Engineer: A phenylalanine sits amid the helical site on our target, a HEPN domain-containing protein from Pyrobaculum.

The target sequence is: MLDGAASELLKKVSEACRDEAFYRAHRDICIAARLALLNVKGGGVKLRPSLLRLESLSDKKAASYVLREIRREVGPVTDGESLKRAAAALVYRRLAERL

The starting nanobody, numbered sequentially along its chain, is: QVQLVESGGGSVQAGGSLRLSCAASGSISSFNTVGWFRQAPGKEREGVAALIRILNLTYYADSVKGRFTVSLDNAKNTVYLQMNSLKPEDTALYYCAALSNRASISVKPESMDYWGQGTQVTVSA

The two are predicted to dock like this:
Amino acid sequence: MLDGAASELLKKVSEACRDEAFYRAHRDICIAARLALLNVKGGGVKLRPSLLRLESLSDKKAASYVLREIRREVGPVTDGESLKRAAAALVYRRLAERL
Amino acid sequence: QVQLVESGGGSVQAGGSLRLSCAASGSISSFNTVGWFRQAPGKEREGVAALIRILNLTYYADSVKGRFTVSLDNAKNTVYLQMNSLKPEDTALYYCAALSNRASISVKPESMDYWGQGTQVTVSA
Repeated sequence: MLDGAASELLKKVSEACRDEAFYRAHRDICIAARLALLNVKGGGVKLRPSLLRLESLSDKKAASYVLREIRREVGPVTDGESLKRAAAALVYRRLAERL
Repeated sequence: QVQLVESGGGSVQAGGSLRLSCAASGSISSFNTVGWFRQAPGKEREGVAALIRILNLTYYADSVKGRFTVSLDNAKNTVYLQMNSLKPEDTALYYCAALSNRASISVKPESMDYWGQGTQVTVSA
């Protein structure tokens, strides 16, 4: 179970990402937050851009960065829980750097 | 435009408390970030504590966590900084500042749109 404080922050970020101006300014944070909240069961999840069905070039560039960072931590294939943990850690790290 | 006016500064001995107030001339709800910064002699201005509205989050510098509390009174259009367990290294000119751009979440001084004049806090050993 995620720490209550960490879970609360992730939900606050997810809510902020619904604002278009915030999203465009922080695409990497928002894409990582989406991965952290993704409902993926079992092992063998491939960490590739198609996981998020992104259309714009700006979104695809941000997703490439996010997935590269996550793959560095958990490899190119991982289980859903490891994916969520690594994505949440990336949200926190990138948010702290922006402050 | 918007004016921010600080008050509540003064001299206190180490271990003491002070409460700073920041009154805003415009609606404080229009700012995404509002908070407190400080500058000690010979040092750069730094963020101390802030409310970041789009994240519904309160930021504190590591050096003040657990000792300082930032809060907002919407009815009085005023932001407060409660400073407890004060130390000599807290001695500084304290500023209220605000950022209206909701796409920005920075607590860096160079990101702020509006600044108050500052109020001096002096903590003696």

Analyst: That residue is the target's Phe22, approached by the binder's CDR2 and CDR3 loops. Every structure and outcome here is computed, with nothing measured at the bench. Substitutions are always in the binder, and the residues they contact are the target's.

Engineer: What about leucine 57 to methionine in CDR2, with serine 106 to arginine in CDR3? Leu57 rests on Leu9, while Ser106 grazes Arg98 and Leu99.

Analyst: This design outperforms the start in silico and becomes the template. Met57 brushes Leu9, Lys12 and Leu95, Arg106 stays peripheral, and the binder's Ile105 gains Leu99. Flexible methionine may suit that greasy edge, but either substitution could be responsible.

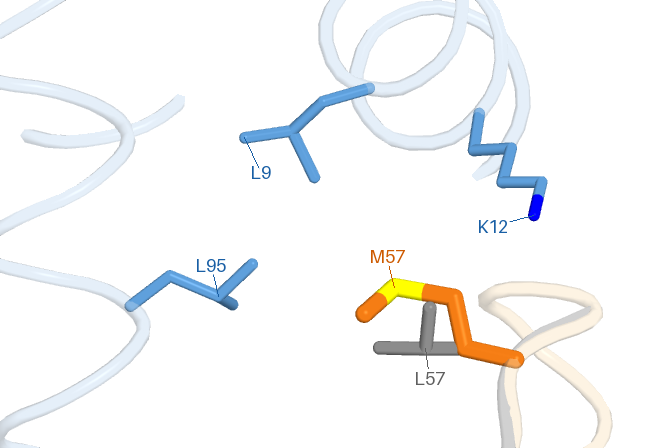
Leucine 57 to methionine near Leu9, Lys12 and Leu95, with the old side chain gray, the new orange and target residues blue. The close-ups each come from a single predicted structure, whose polar contacts are dashed; some don't hold up in repeat predictions, and the text doesn't count them.

Engineer: And asparagine 56 to lysine with tyrosine 59 to histidine, both in CDR2? Asn56 has a backbone hydrogen bond to Lys12, and Tyr59 lies against Leu99.

Analyst: The pair is predicted to be beneficial and joins the template. Lys56 keeps that bond and adds a salt bridge to Glu15, while His59 only skims Leu99. The charge pairing may contribute.

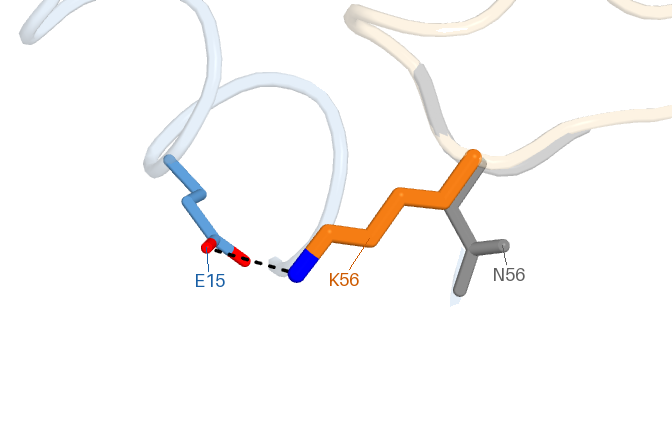
Asparagine 56 to lysine, with Glu15.

Engineer: In CDR3, Arg102 forms a salt bridge with Asp19, and Lys108 grazes Leu99. Suppose we take arginine 102 to lysine and lysine 108 to tyrosine?

Analyst: That underperforms badly in silico, so the template stays. Lys102 loses the bridge and merely brushes His26 and Leu99. Tyr108 meets Arg98, and the binder's Val107 leaves Leu99. Arginine's broad guanidinium may hold Asp19 better than lysine's amine can.

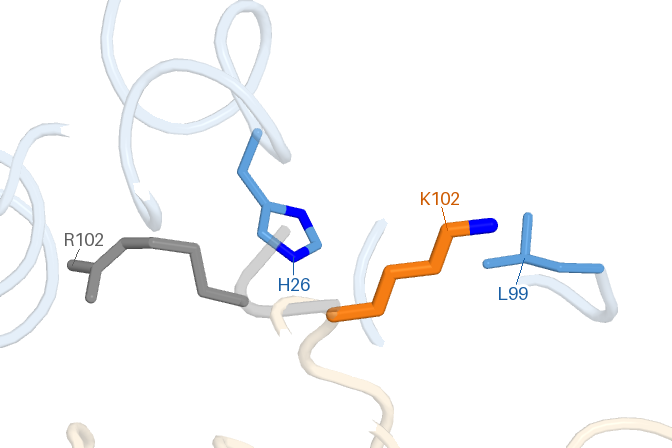
Arginine 102 to lysine near His26 and Leu99, with the old binder overlaid on the new pose.

Engineer: What of phenylalanine 31 to asparagine in CDR1 and arginine 53 to glycine in CDR2? Neither old residue touches the target steadily.

Analyst: The design outperforms the template in silico and replaces it. The new residues make no steady contact either, but the binder's Leu55 gains Ala16, Arg102 settles against Asp19 and Ala103 gains Phe22, while Val107 loses Leu99. The effect looks indirect, perhaps through loop shape.

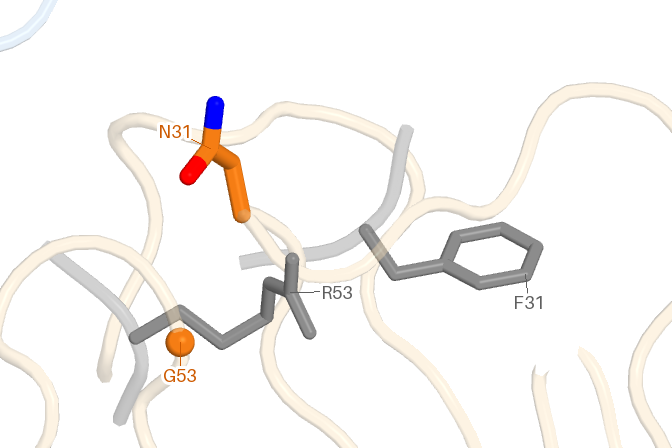
Phenylalanine 31 to asparagine and arginine 53 to glycine, overlaid on the new pose, with no target residue close enough to draw.

Engineer: How about leucine 55 to tyrosine with isoleucine 105 to valine? Leu55 in CDR2 nestles among Val13, Ala16, Phe22 and Leu95. Ile105 in CDR3 lies against His26, Arg98 and Leu99.

Analyst: These are predicted to be strongly deleterious and are dropped. No reliable complex emerges. Tyrosine may crowd the hydrophobic pocket, while valine shortens the CDR3 contact.

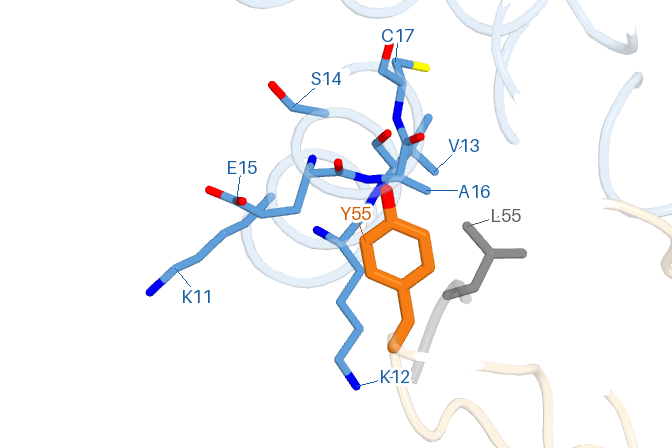
Leucine 55 to tyrosine on the earlier pose, near Lys12, Val13 and Ala16.

Engineer: At those same positions, leucine 55 to lysine and isoleucine 105 to leucine?

Analyst: The design underperforms severely in silico, and its placement is uncertain. Burying lysine's charge among nonpolar side chains is a plausible cost.

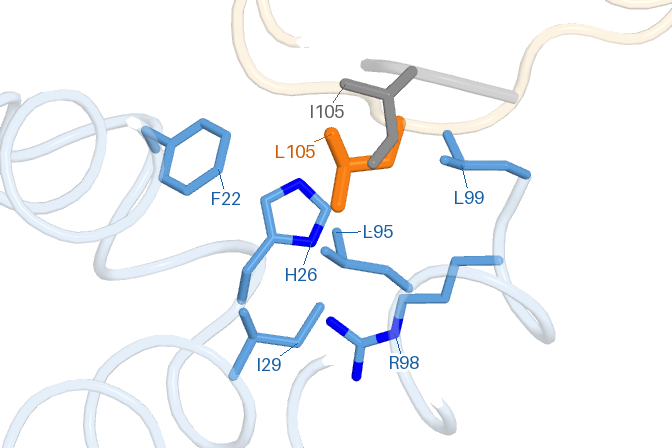
Isoleucine 105 to leucine, among Phe22, His26, Arg98 and Leu99.

Engineer: Ile54 in CDR2 covers Ala16, Asp19 and Phe22, and His59 now has no steady contact. What do isoleucine 54 to valine and histidine 59 to leucine do?

Analyst: They are predicted to be highly deleterious, leaving no dependable binding mode. Valine is just one carbon smaller, so the fit may be exacting, though Leu59 could also matter.

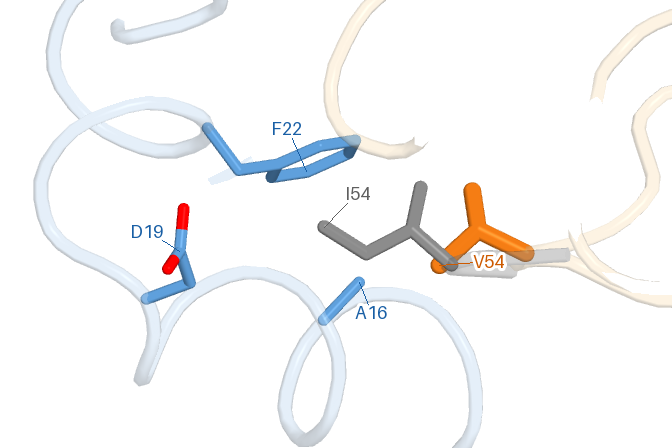
Isoleucine 54 to valine, beside Ala16, Asp19 and Phe22.

Engineer: Then isoleucine 54 to threonine, over Phe22, with isoleucine 105 to methionine, against His26?

Analyst: In silico it underperforms by a wide margin, without a settled pose. Threonine brings a hydroxyl to a largely nonpolar contact, and methionine gives up branching. Either might loosen the fit.

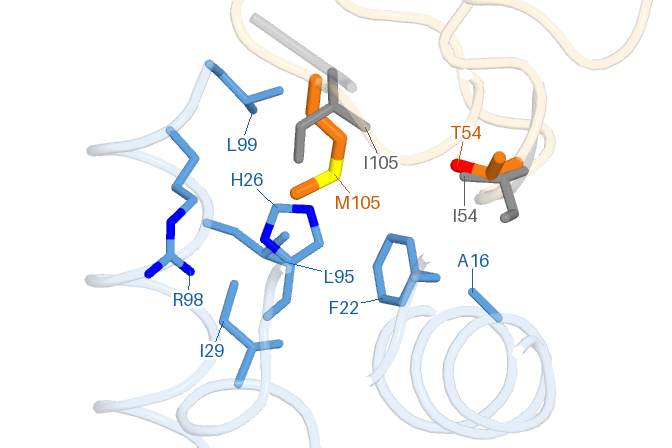
Isoleucine 54 to threonine and isoleucine 105 to methionine, with Ala16, Phe22, His26 and Leu99.

Engineer: Arg106 lightly touches Glu97, Arg98 and Leu99. What if arginine 106 to tyrosine accompanies isoleucine 105 to leucine?

Analyst: That is predicted to be deleterious, so we keep the template. Leu105 retains His26 and Arg98 but trades Leu99 for Phe22, and Tyr106 grazes only Arg98. The binder's His59 gains Leu99, and Leu55 loses Ala16. Since Leu105 permits a pose here, Lys55 looks the likelier cause of the earlier collapse.

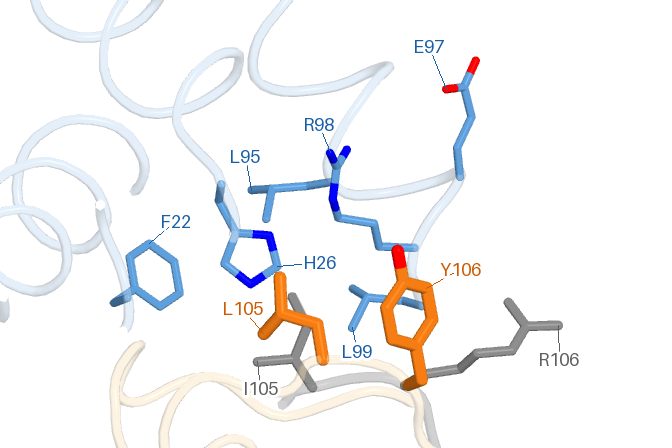
Isoleucine 105 to leucine and arginine 106 to tyrosine, near Phe22, His26, Arg98 and Leu99.

Engineer: And lysine 56 to glutamate with isoleucine 105 to valine?

Analyst: In the current template, Lys56's only steady contact is the backbone bond to Lys12, and Ile105 spans His26, Arg98 and Leu99. The variant underperforms in silico. Glu56 keeps the bond, Val105 loses His26, and the binder's Leu55 loses Ala16. Valine may be too short, and glutamate may repel Glu15. The surviving pose also casts suspicion on Tyr55 in the earlier valine design.

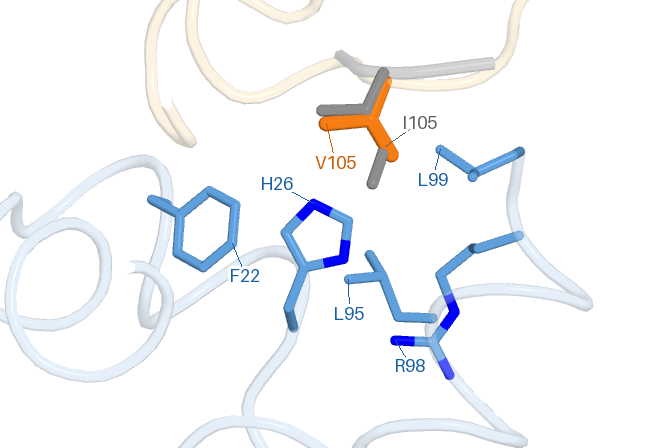
Isoleucine 105 to valine, with His26, Arg98 and Leu99.

Engineer: Ile52 in CDR2 leans on Leu99. How does isoleucine 52 to alanine fare with leucine 55 to isoleucine in the pocket?

Analyst: The prediction is strongly deleterious, with no trustworthy complex. Alanine probably cannot reach Leu99, and isoleucine branches closer to the backbone than leucine, so greasiness alone may not satisfy the pocket.

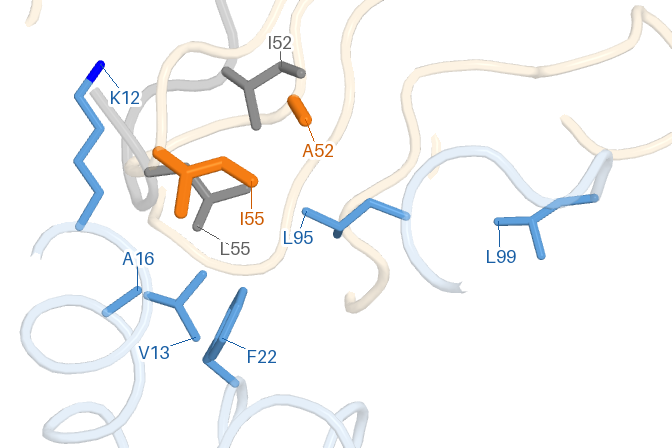
Leucine 55 to isoleucine and isoleucine 52 to alanine, near Val13, Phe22, Leu95 and Leu99.

Engineer: What about leucine 55 to glutamate in that pocket, plus arginine 106 to valine at the rim by Glu97?

Analyst: It heavily underperforms the template in silico and finds no convincing pose. A carboxylate would shed water without gaining a partner among the pocket's nonpolar residues, a likely penalty.

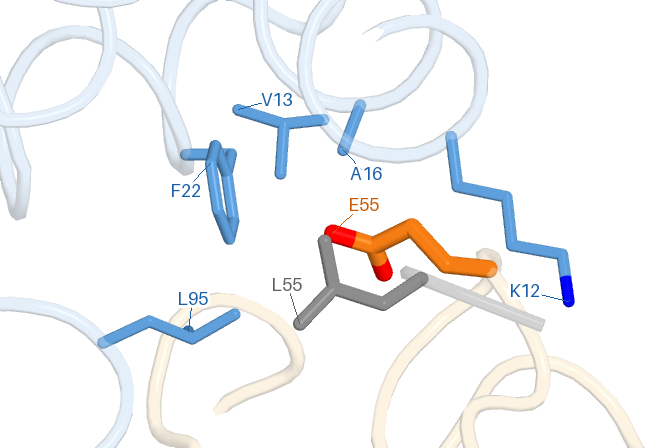
Leucine 55 to glutamate on the earlier pose, among Val13, Ala16, Phe22 and Leu95.

Engineer: Returning to the contacts at Phe22 and the rim, isoleucine 54 to threonine with arginine 106 to asparagine?

Analyst: Together they are predicted to be very deleterious. Thr54 only skims Ala16 and Phe22, and Asn106 grazes Arg98. The binder's Leu55, Arg102 and Ala103 lose packing against Ala16, Asp19 and Phe22, respectively. Its His59 and Val107 gain Leu99, and Val107 makes a backbone hydrogen bond with Arg98, but these edge contacts apparently cannot offset a loosened center.

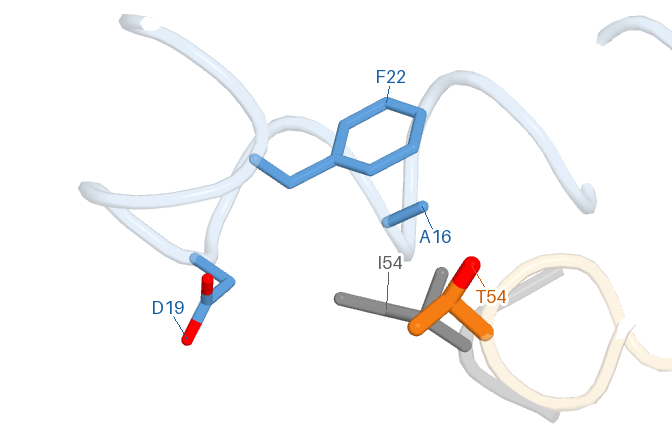
Isoleucine 54 to threonine, beside Ala16, Asp19 and Phe22.

Engineer: Ala103 in CDR3 touches Ala21 and Phe22 and has a backbone hydrogen bond to His26. What happens with alanine 103 to leucine and, in the pocket, leucine 55 to phenylalanine?

Analyst: The design underperforms greatly in silico. Both new residues keep the old partners, but the pose shifts. The binder's Ile54 loses Ala16 and Asp19, Arg102 loses its packing against Asp19, and His59 meets Tyr92. The added bulk may lever the neighbors away.

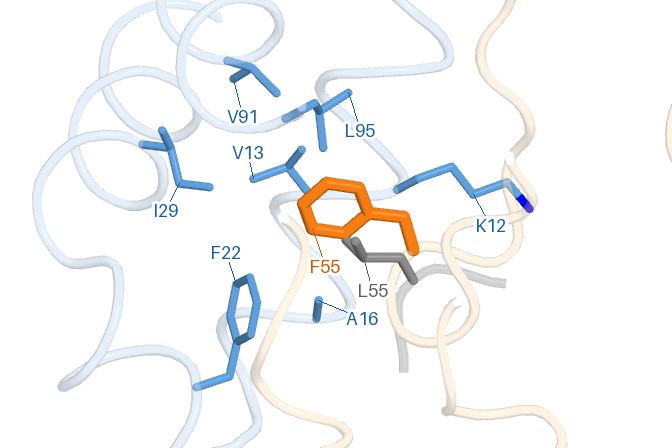
Leucine 55 to phenylalanine, among Val13, Ala16, Phe22 and Leu95.

Engineer: And lysine 56 to asparagine, at the Lys12 bond, with isoleucine 105 to leucine, by His26?

Analyst: This is predicted to be deleterious. Asn56 keeps the backbone bond, and Leu105 keeps isoleucine's partners while adding Phe22. The contacts don't explain the decline.

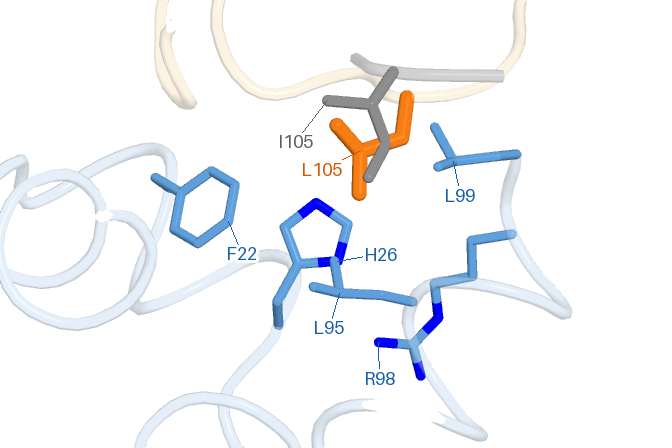
Isoleucine 105 to leucine, with Phe22, His26, Arg98 and Leu99.

Engineer: Ile52 and Ile105 both touch Leu99. What of isoleucine 52 to tryptophan and isoleucine 105 to glutamine?

Analyst: The result underperforms sharply in silico, with the binder's position unresolved. A large ring and a polar amide may both be poor replacements for compact hydrocarbon around Leu99.

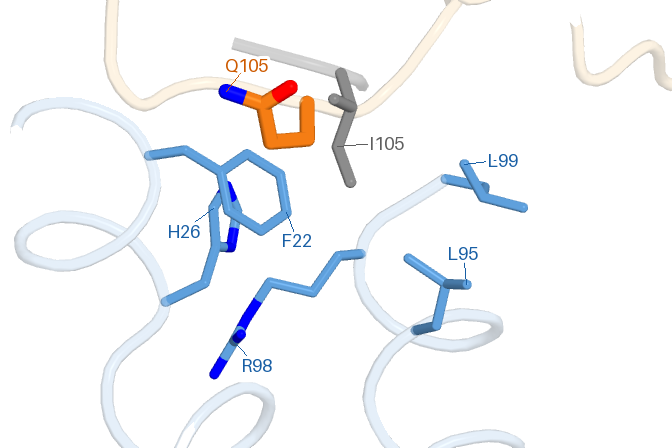
Isoleucine 105 to glutamine on the earlier pose, near His26, Arg98 and Leu99.

Engineer: Met57 now rests on Leu9 and Leu95. How about methionine 57 to arginine with isoleucine 54 to proline, over Phe22?

Analyst: They are predicted to be severely deleterious, and no clear pose forms. Proline may distort CDR2, while arginine brings charge to a leucine surface.

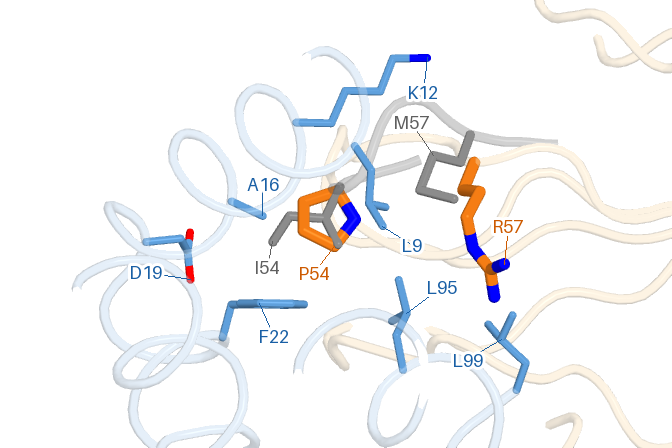
Methionine 57 to arginine and isoleucine 54 to proline on the earlier pose, near Leu9, Ala16, Phe22 and Leu95.

Engineer: What about isoleucine 52 to glutamate and lysine 108 to valine? Ile52 presses on Leu99, which Lys108 only brushes.

Analyst: That design underperforms markedly in silico and cannot be placed reliably. Charge against Leu99 is a plausible problem, though Val108 may contribute.

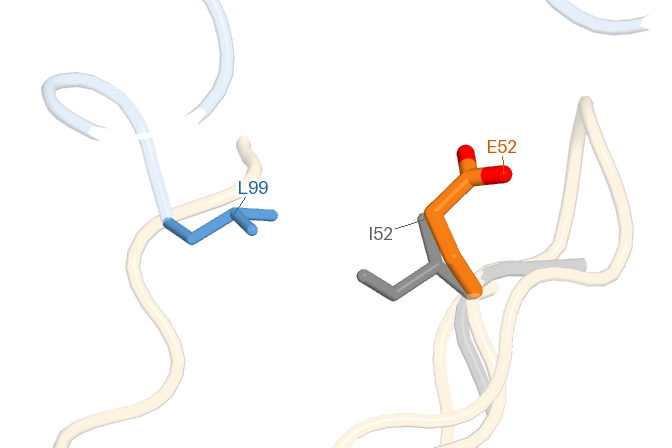
Isoleucine 52 to glutamate on the earlier pose, beside Leu99.

Engineer: And isoleucine 54 to methionine with leucine 55 to tryptophan, where both old residues meet Ala16 and Phe22?

Analyst: The pair is predicted to be strongly deleterious, again without a credible complex. Tryptophan probably overfills the pocket, and methionine may not reproduce isoleucine's shape.

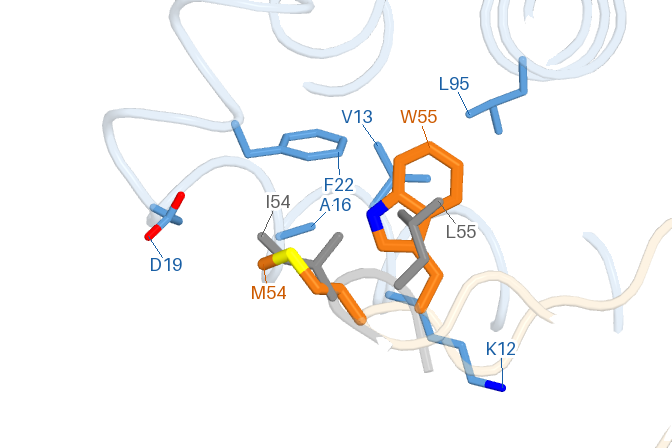
Leucine 55 to tryptophan and isoleucine 54 to methionine, near Val13, Ala16, Phe22 and Leu95.

Engineer: Which design comes out best overall?

Analyst: The template carrying Asn31, Gly53, Lys56, Met57, His59 and Arg106. It far outperforms the start in silico, with a confidently predicted interface.

Its sequence is: QVQLVESGGGSVQAGGSLRLSCAASGSISSNNTVGWFRQAPGKEREGVAALIGILKMTHYADSVKGRFTVSLDNAKNTVYLQMNSLKPEDTALYYCAALSNRASIRVKPESMDYWGQGTQVTVSA

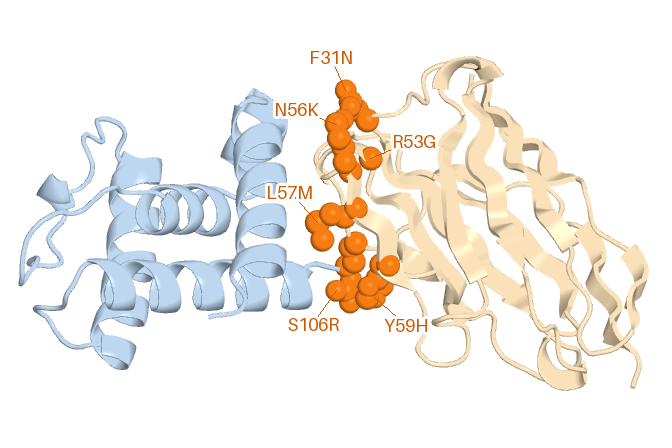
The final complex, with the target pale blue, the binder pale orange and side chains that differ from the start as orange spheres.

Engineer: So what does this target want from a binder?

Analyst: Substitutions came in pairs, so individual preferences are inferred. The predictions favor closely fitted aliphatic side chains: Leu55 in the pocket of Val13, Ala16, Phe22 and Leu95, Ile54 over Phe22, Ile52 against Leu99, and Ile105 across His26, Arg98 and Leu99. Around them, they favor Met57 on Leu9 and Leu95, Arg102 paired with Asp19, a small Ala103, and backbone hydrogen bonds from Lys56 to Lys12 and Ala103 to His26.

The predicted gains come from changes at the rim or away from the contact surface. In the hydrophobic center, the predictions argue against charge, polar groups, aromatic bulk and even conservative changes in length or branching.